An antibody Fv against the RapGH repressor

An arginine at the end of a helix is the landmark of this site on the RapGH repressor from Eubacteriales, and both antibody chains reach it. Basic residues and a glutamate lie nearby, along with a partly nonpolar stretch of the N-terminal helix. Nothing here was measured: the structures and their effects on binding all come from prediction.

Target: MDDATLAVVIGDNIRKYRERANLTQGQLAEQAGVGTAFISRVERGEKMMKLKTLYAIADALQVGFDALVYQEHHNVSSQNIIKMLSNKSPEFISGVEQLVRVCIDQFDKEDL

Starting Fv: VH: EVQLVESGGGLIQPGGSLRLSCAASGLDFRYSNFSWVRQAPGKGLEWVSVIFHNGNTDYADSVKGRFTISRDNSKNTLYLQMNSLRAEDTAVYYCARTLYNDFSWGQGTLVTVSS VL: DIQMTQSPSSLSASVGDRVTITCQASQDIDDSVNWYQQKPGKAPKLLIYDASKLQTGVPSRFSGSGSGTDFTFTISSLQPEDIATYYCQQEGEERWTFGQGTRLEIK

The two are predicted to dock like this:
Amino acid sequence: MDDATLAVVIGDNIRKYRERANLTQGQLAEQAGVGTAFISRVERGEKMMKLKTLYAIADALQVGFDALVYQEHHNVSSQNIIKMLSNKSPEFISGVEQLVRVCIDQFDKEDL
Amino acid sequence: EVQLVESGGGLIQPGGSLRLSCAASGLDFRYSNFSWVRQAPGKGLEWVSVIFHNGNTDYADSVKGRFTISRDNSKNTLYLQMNSLRAEDTAVYYCARTLYNDFSWGQGTLVTVSS
Amino acid sequence: DIQMTQSPSSLSASVGDRVTITCQASQDIDDSVNWYQQKPGKAPKLLIYDASKLQTGVPSRFSGSGSGTDFTFTISSLQPEDIATYYCQQEGEERWTFGQGTRLEIK
């Protein structure tokens, strides 16, 4: 993922969670200790931020970094899988990971 | 190398319609935001419209309701549909990519609105 | 909308002179200012972004400074090829505005 694409993904996520929190760009900016123009540019994918600033925004929005830096999956089944694994041993989780790799190899390559 | 190439300019009478195109290459069009900017002969730069990667749009007050910006991601092409043209719309029209750390401009296409 | 007031509207200077152009924004826009050079018949060329950052391939005699509302663009030693019109542009919001432009001539 190049820098421009990452900026767009982060910006889209920040806008999404800000709107869910019923915050204006100015209100988020104040809580994160940045200017309103900075938030506006970030949300447009036109500004990359330092890790410290991303932390402040994530904290203001009450979300984790994963919510801001990864594309959200609108797949309820993915969330259910995460929940199913929450109390499993490392060995169990490693086995599940290997099964997922097999599925990706067999079904996601668009091979016959 | 990012390239933006405008086309579709020409001479049109007041009240007429014209559609501009901007062909883009050397970039990921799906994740790019684009603006149209115009410059009347001998005058400064004036922002016209923006379209974001998610399809959201905005317009300068002087063109709102008459111009429509659009994009076709399958053709890597940006459009500006201009209706109800006025003499004041006479300008060179530039398309520009609006992502951080990469501001690319086309060479422009001339639109002349004259009776 | 955010207004950008650019001055002067034109200026004439000699090769080797230090040239200064200013823009004032109608509200605080942090460092959200770009500076462009435009030669006749050509598209604008980005020189400075984020108020002070030099675009790749742009000579180091060009610089920018400022934050908030007051911004300055400087050519440290004017060269003959710097004859152009210069524009500031704000991107503190999605609705861009440009300064009026400064036509730079060599004496």

Numbering runs sequentially along each chain. Binder residues are labelled heavy or light, and all others are the target's. Each variant is built on and compared with the reference, the best design so far.

Heavy Asn33→Ser with light Gln55→Asp and Glu93→Ser leaves computed binding about level. Heavy Ser33 gives up a hydrogen bond to the backbone of that landmark, Arg44, and heavy Thr98 loses one to Glu46. Light 55 stays off the target, and light 93 only grazes it. The starting design remains the reference.

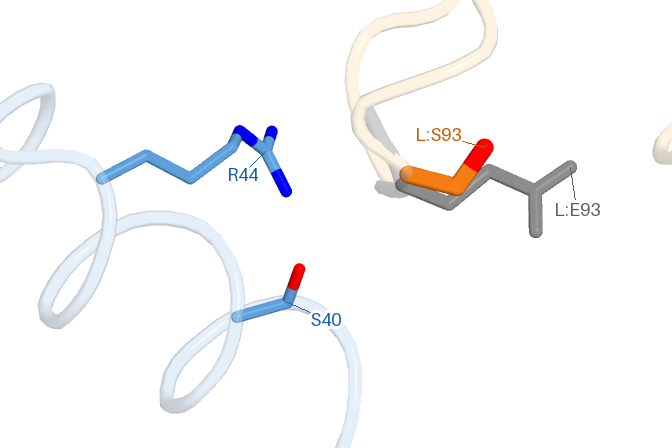
Light Glu93→Ser beside Ser40 and Arg44, with the old side chain gray, the new one orange and the target blue. Only one of the repeated predictions is pictured each time, with dashes for its possible hydrogen bonds; a bond that most other predictions lack is treated as absent in the text.

Heavy Asp28→Ser and Leu99→Phe with light Gly92→His are strongly disfavored by the calculation. Heavy Leu99 rests on Ala4 in the reference, while the other two positions hardly touch the target. The larger rings may crowd the interface, but the variant has no reliable placement to test that against.

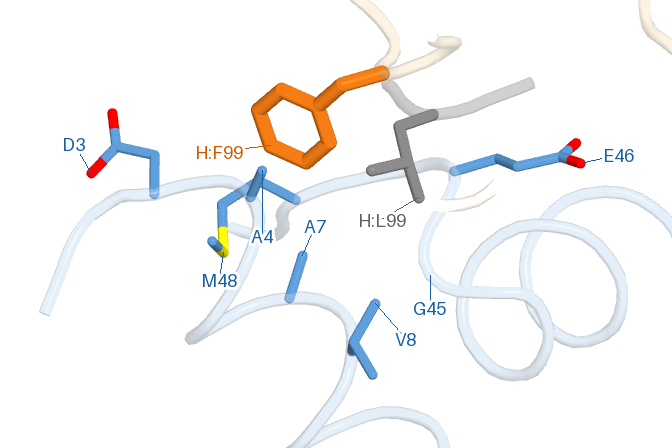
Heavy Leu99→Phe near Ala4, Ala7 and Val8.

With heavy His53→Trp and light Ile29→Tyr and Asp30→Phe, computed binding drops sharply. These aromatics remove the side chains that hydrogen-bond to Asp12 (heavy His53) and the Phe38 backbone (light Asp30). The model cannot dock the variant convincingly, and no single substitution can be blamed.

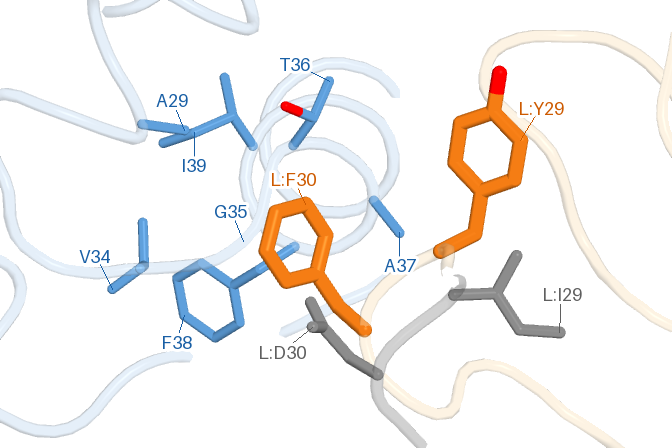
Light Asp30→Phe and Ile29→Tyr near Ala37 and Phe38, overlaid on the earlier design's pose.

Heavy Tyr31→Ile strengthens the modelled interaction. The tyrosine lies against Thr5 and Val8 and hydrogen-bonds to Gln71; isoleucine gives up that bond and sits against Ala4 and Thr5. A compact nonpolar side chain probably suits these small helix residues better. This becomes the reference.

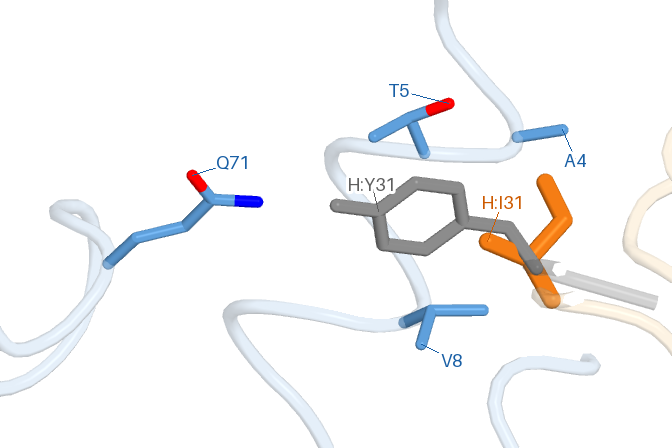
Heavy Tyr31→Ile with Ala4, Thr5, Val8 and Gln71.

Light Asp30→Ser makes little difference to computed binding. In the current model the aspartate only brushes Ala37 and Phe38, as does the serine. Neighboring light Asp31 loses its salt bridge to Arg41 without evident cost, and the reference stands.

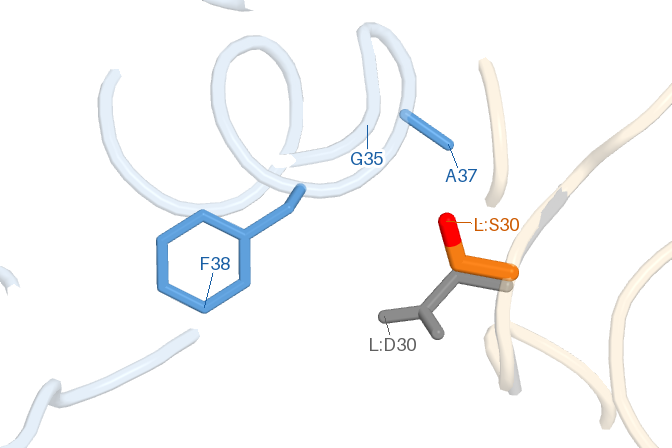
Light Asp30→Ser beside Gly35, Ala37 and Phe38.

Light Glu91→Ile is favored by the calculation. The glutamate forms a salt bridge with Arg41, but also sits close to the negative charge of Glu46. Isoleucine keeps the packing on Arg41 and the backbone hydrogen bond to Arg44. Relieving the repulsion likely outweighs the lost bridge, especially with light Asp31 and Asp50 nearby to balance Arg41. The substitution is kept.

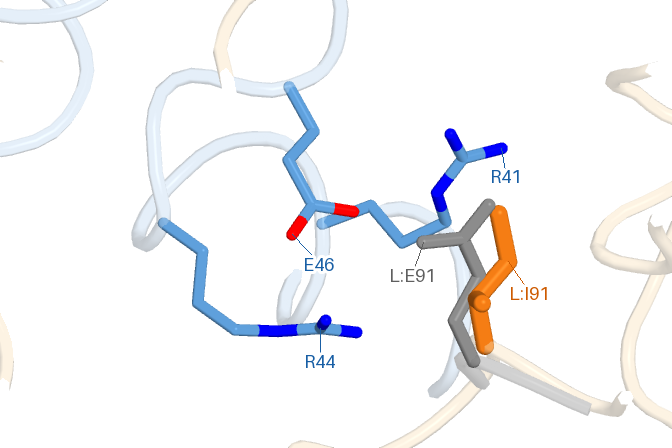
Light Glu91→Ile among Arg41, Arg44 and Glu46.

Heavy Leu99→Ser with light Glu93→Ser and Glu94→Asp raises computed binding. Light Asp94 makes a salt bridge with Arg44, which the longer glutamate merely skims. Heavy Ser99 largely lets go of Ala4, and light Ser93 stays peripheral. The bridge is a plausible cause, though it is not isolated, and all three substitutions carry forward.

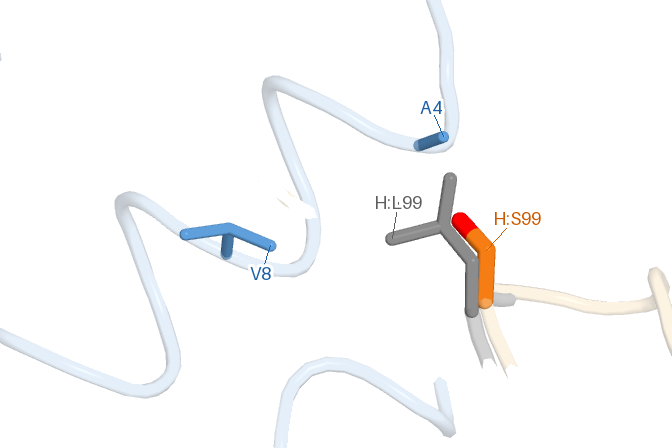
Heavy Leu99→Ser near Ala4 and Val8.

The modelled interaction gets stronger with heavy Asp28→Asn, Asn56→Arg and Tyr100→Phe. Heavy Phe100 keeps the tyrosine's contacts with Asp3, Ala4, Ala7, Lys47 and Met48, while heavy Asn28 remains marginal. Heavy Arg56 lies against Arg15 despite their like charges, as arginines can. Heavy Asn33 takes over from heavy Thr98 in hydrogen-bonding to Glu46, and light Ser93 gains a backbone hydrogen bond to Arg44. The credit cannot be divided, and the whole set enters the reference.

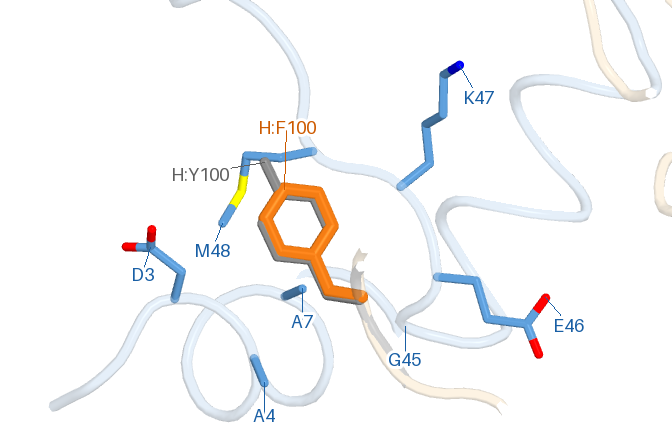
Heavy Tyr100→Phe among Asp3, Ala4, Ala7, Lys47 and Met48.

Combining heavy Arg56→Ala with light Ile91→Thr and Gly92→Asn makes the modelled interaction much weaker. The side chains packing on Arg15 and Arg41 both shrink, and no dependable complex emerges. Like the earlier histidine at light 92, asparagine may lack room, but neither is tested alone.

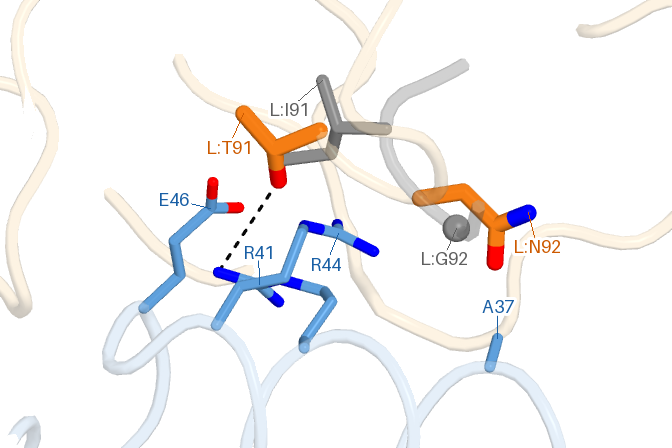
Light Ile91→Thr and Gly92→Asn near Ala37, Arg41, Arg44 and Glu46.

Computed binding goes down with heavy Asn33→Ile. Asparagine hydrogen-bonds to Glu46 and the Arg44 backbone, whereas isoleucine only leans on Arg44; light Asp30 also loses its bond to the Phe38 backbone. Since serine was tolerated in an earlier combination, the trouble may be a bulkier nonpolar group among polar partners, beyond the lost bonds themselves.

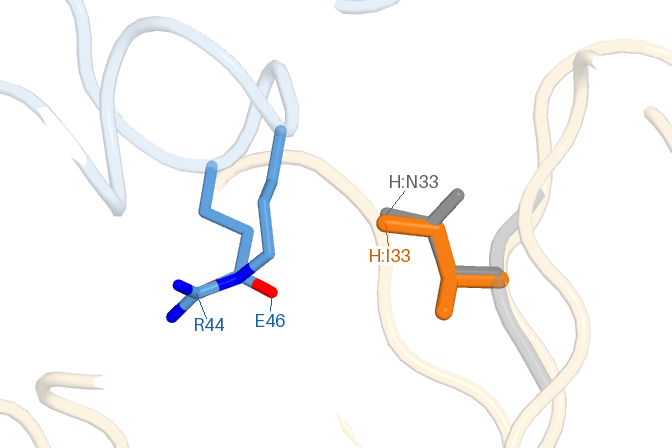
Heavy Asn33→Ile beside Arg44 and Glu46.

Heavy Phe100→Leu is neither favored nor disfavored. Leucine touches the same residues as phenylalanine, suggesting that this pocket needs hydrophobic bulk more than an aromatic ring. The reference keeps phenylalanine.

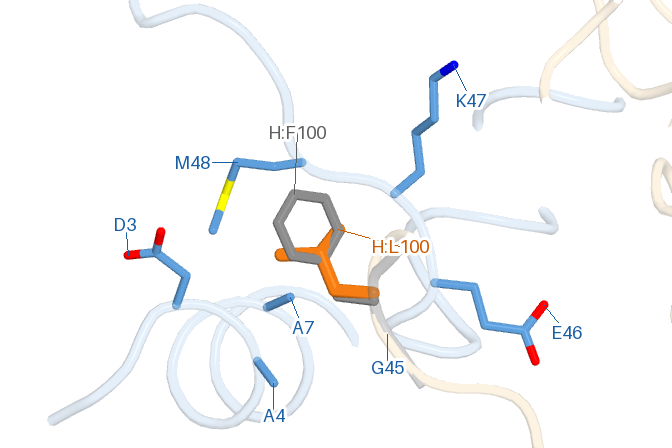
Heavy Phe100→Leu among Asp3, Ala4, Ala7, Lys47 and Met48.

The calculation disfavors heavy Arg56→Gln with light Asp30→Met and Ile91→Leu. Heavy Gln56 scarcely reaches Arg15, and light Met30 trades a hydrogen bond for packing on Phe38. Light Leu91 keeps the backbone bond to Arg44 but no longer packs on Arg41, while heavy Asn33 and Thr98 lose their hold on Glu46. Any of these losses could contribute.

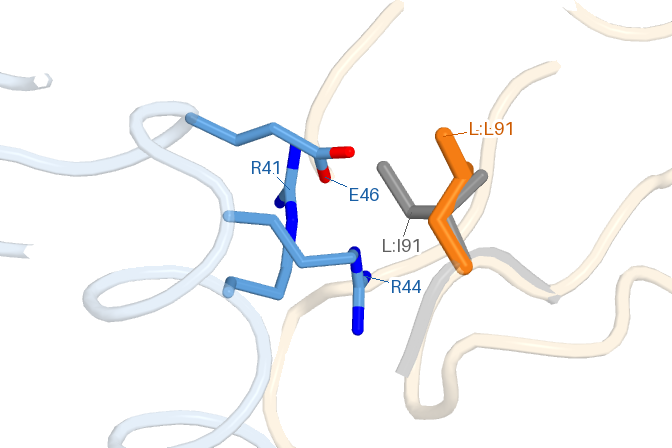
Light Ile91→Leu near Arg41, Arg44 and Glu46.

Heavy His53→Tyr leaves the modelled interaction essentially unchanged. Tyrosine still covers Val8 and Asp12, adds Arg44, and replaces histidine's hydrogen bond to Asp12 with bonds to the Asp12 and Glu43 backbones. The extra contacts bring no clear gain, so histidine stays.

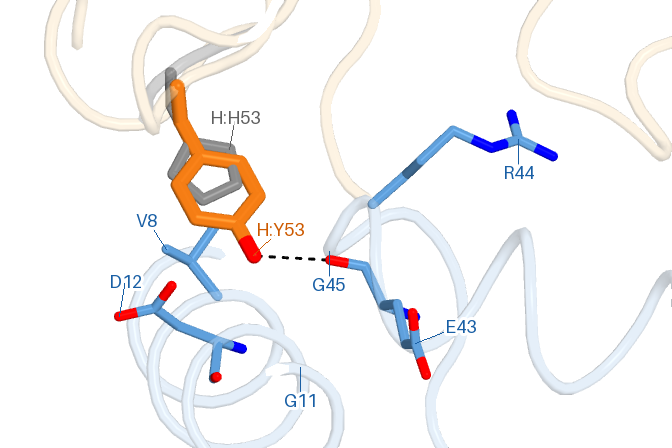
Heavy His53→Tyr with Val8, Asp12, Glu43 and Arg44.

Computed binding holds steady with heavy Thr98→Ser. Threonine packs against Glu46, whereas serine hydrogen-bonds to it, apparently an even exchange. Threonine is retained.

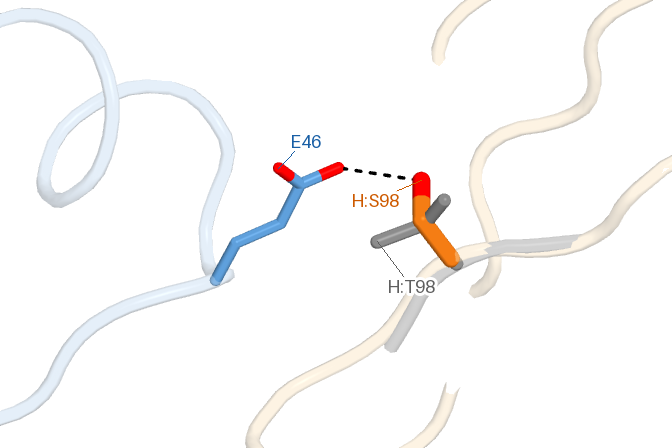
Heavy Thr98→Ser beside Glu46.

Heavy Arg56→Glu and Thr98→His with light Ser32→Tyr are heavily disfavored by the calculation. The new contacts look attractive: heavy Glu56 forms a salt bridge with Arg15, heavy His98 hydrogen-bonds to Glu46, and light Tyr32 spreads over Ala37, Phe38, Arg41 and Lys47. However, heavy Asn33 loses Glu46, light Asp30 loses the Phe38 backbone and light Asp31 loses Arg41, while light Lys53 comes close to the like-charged Lys47. The larger side chains may displace the existing network, though the contacts do not settle the cause.

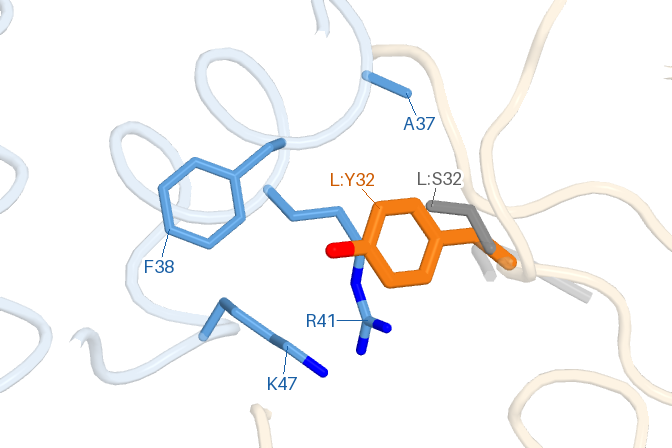
Light Ser32→Tyr against Ala37, Phe38, Arg41 and Lys47.

The best design carries heavy Asn28, Ile31, Arg56, Ser99 and Phe100 with light Ile91, Ser93 and Asp94. The calculation favors it far above the start and models its interface with confidence.

Final Fv: VH: EVQLVESGGGLIQPGGSLRLSCAASGLNFRISNFSWVRQAPGKGLEWVSVIFHNGRTDYADSVKGRFTISRDNSKNTLYLQMNSLRAEDTAVYYCARTSFNDFSWGQGTLVTVSS VL: DIQMTQSPSSLSASVGDRVTITCQASQDIDDSVNWYQQKPGKAPKLLIYDASKLQTGVPSRFSGSGSGTDFTFTISSLQPEDIATYYCQQIGSDRWTFGQGTRLEIK

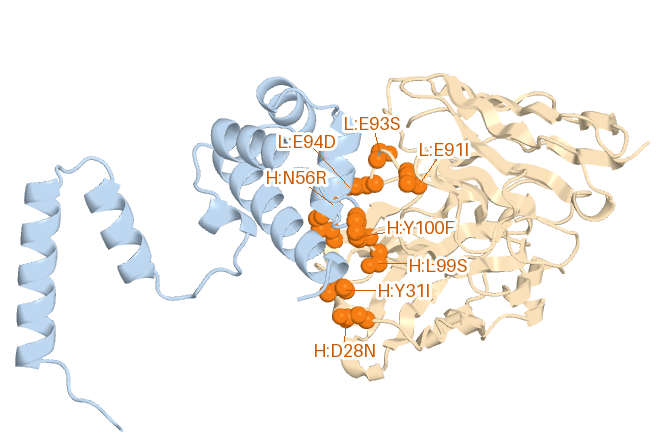
The final complex, with the target pale blue, the binder pale orange and side chains that differ from the start as orange spheres.

The predictions favor nonpolar side chains against the N-terminal helix: a compact isoleucine at heavy 31, and phenylalanine or leucine at heavy 100. Histidine or tyrosine serves at heavy 53, over Val8 and Asp12. Arg44 is held by heavy Phe52 and Asn33, backbone bonds from light 91 and 93, and light Asp94. Light Asp31 and Asp50 pair with Arg41 and Lys47. Near Glu46, the preference is for small polar residues at heavy 33 and 98, and isoleucine at light 91.

The calculation argues against glutamate at light 91 and isoleucine at heavy 33. More tentatively, since the evidence comes from combinations, it favors keeping heavy Arg56 and light Gly92 and avoiding bulky aromatics at light 29, 30 and 32. An added contact or salt bridge does not by itself mean stronger predicted binding.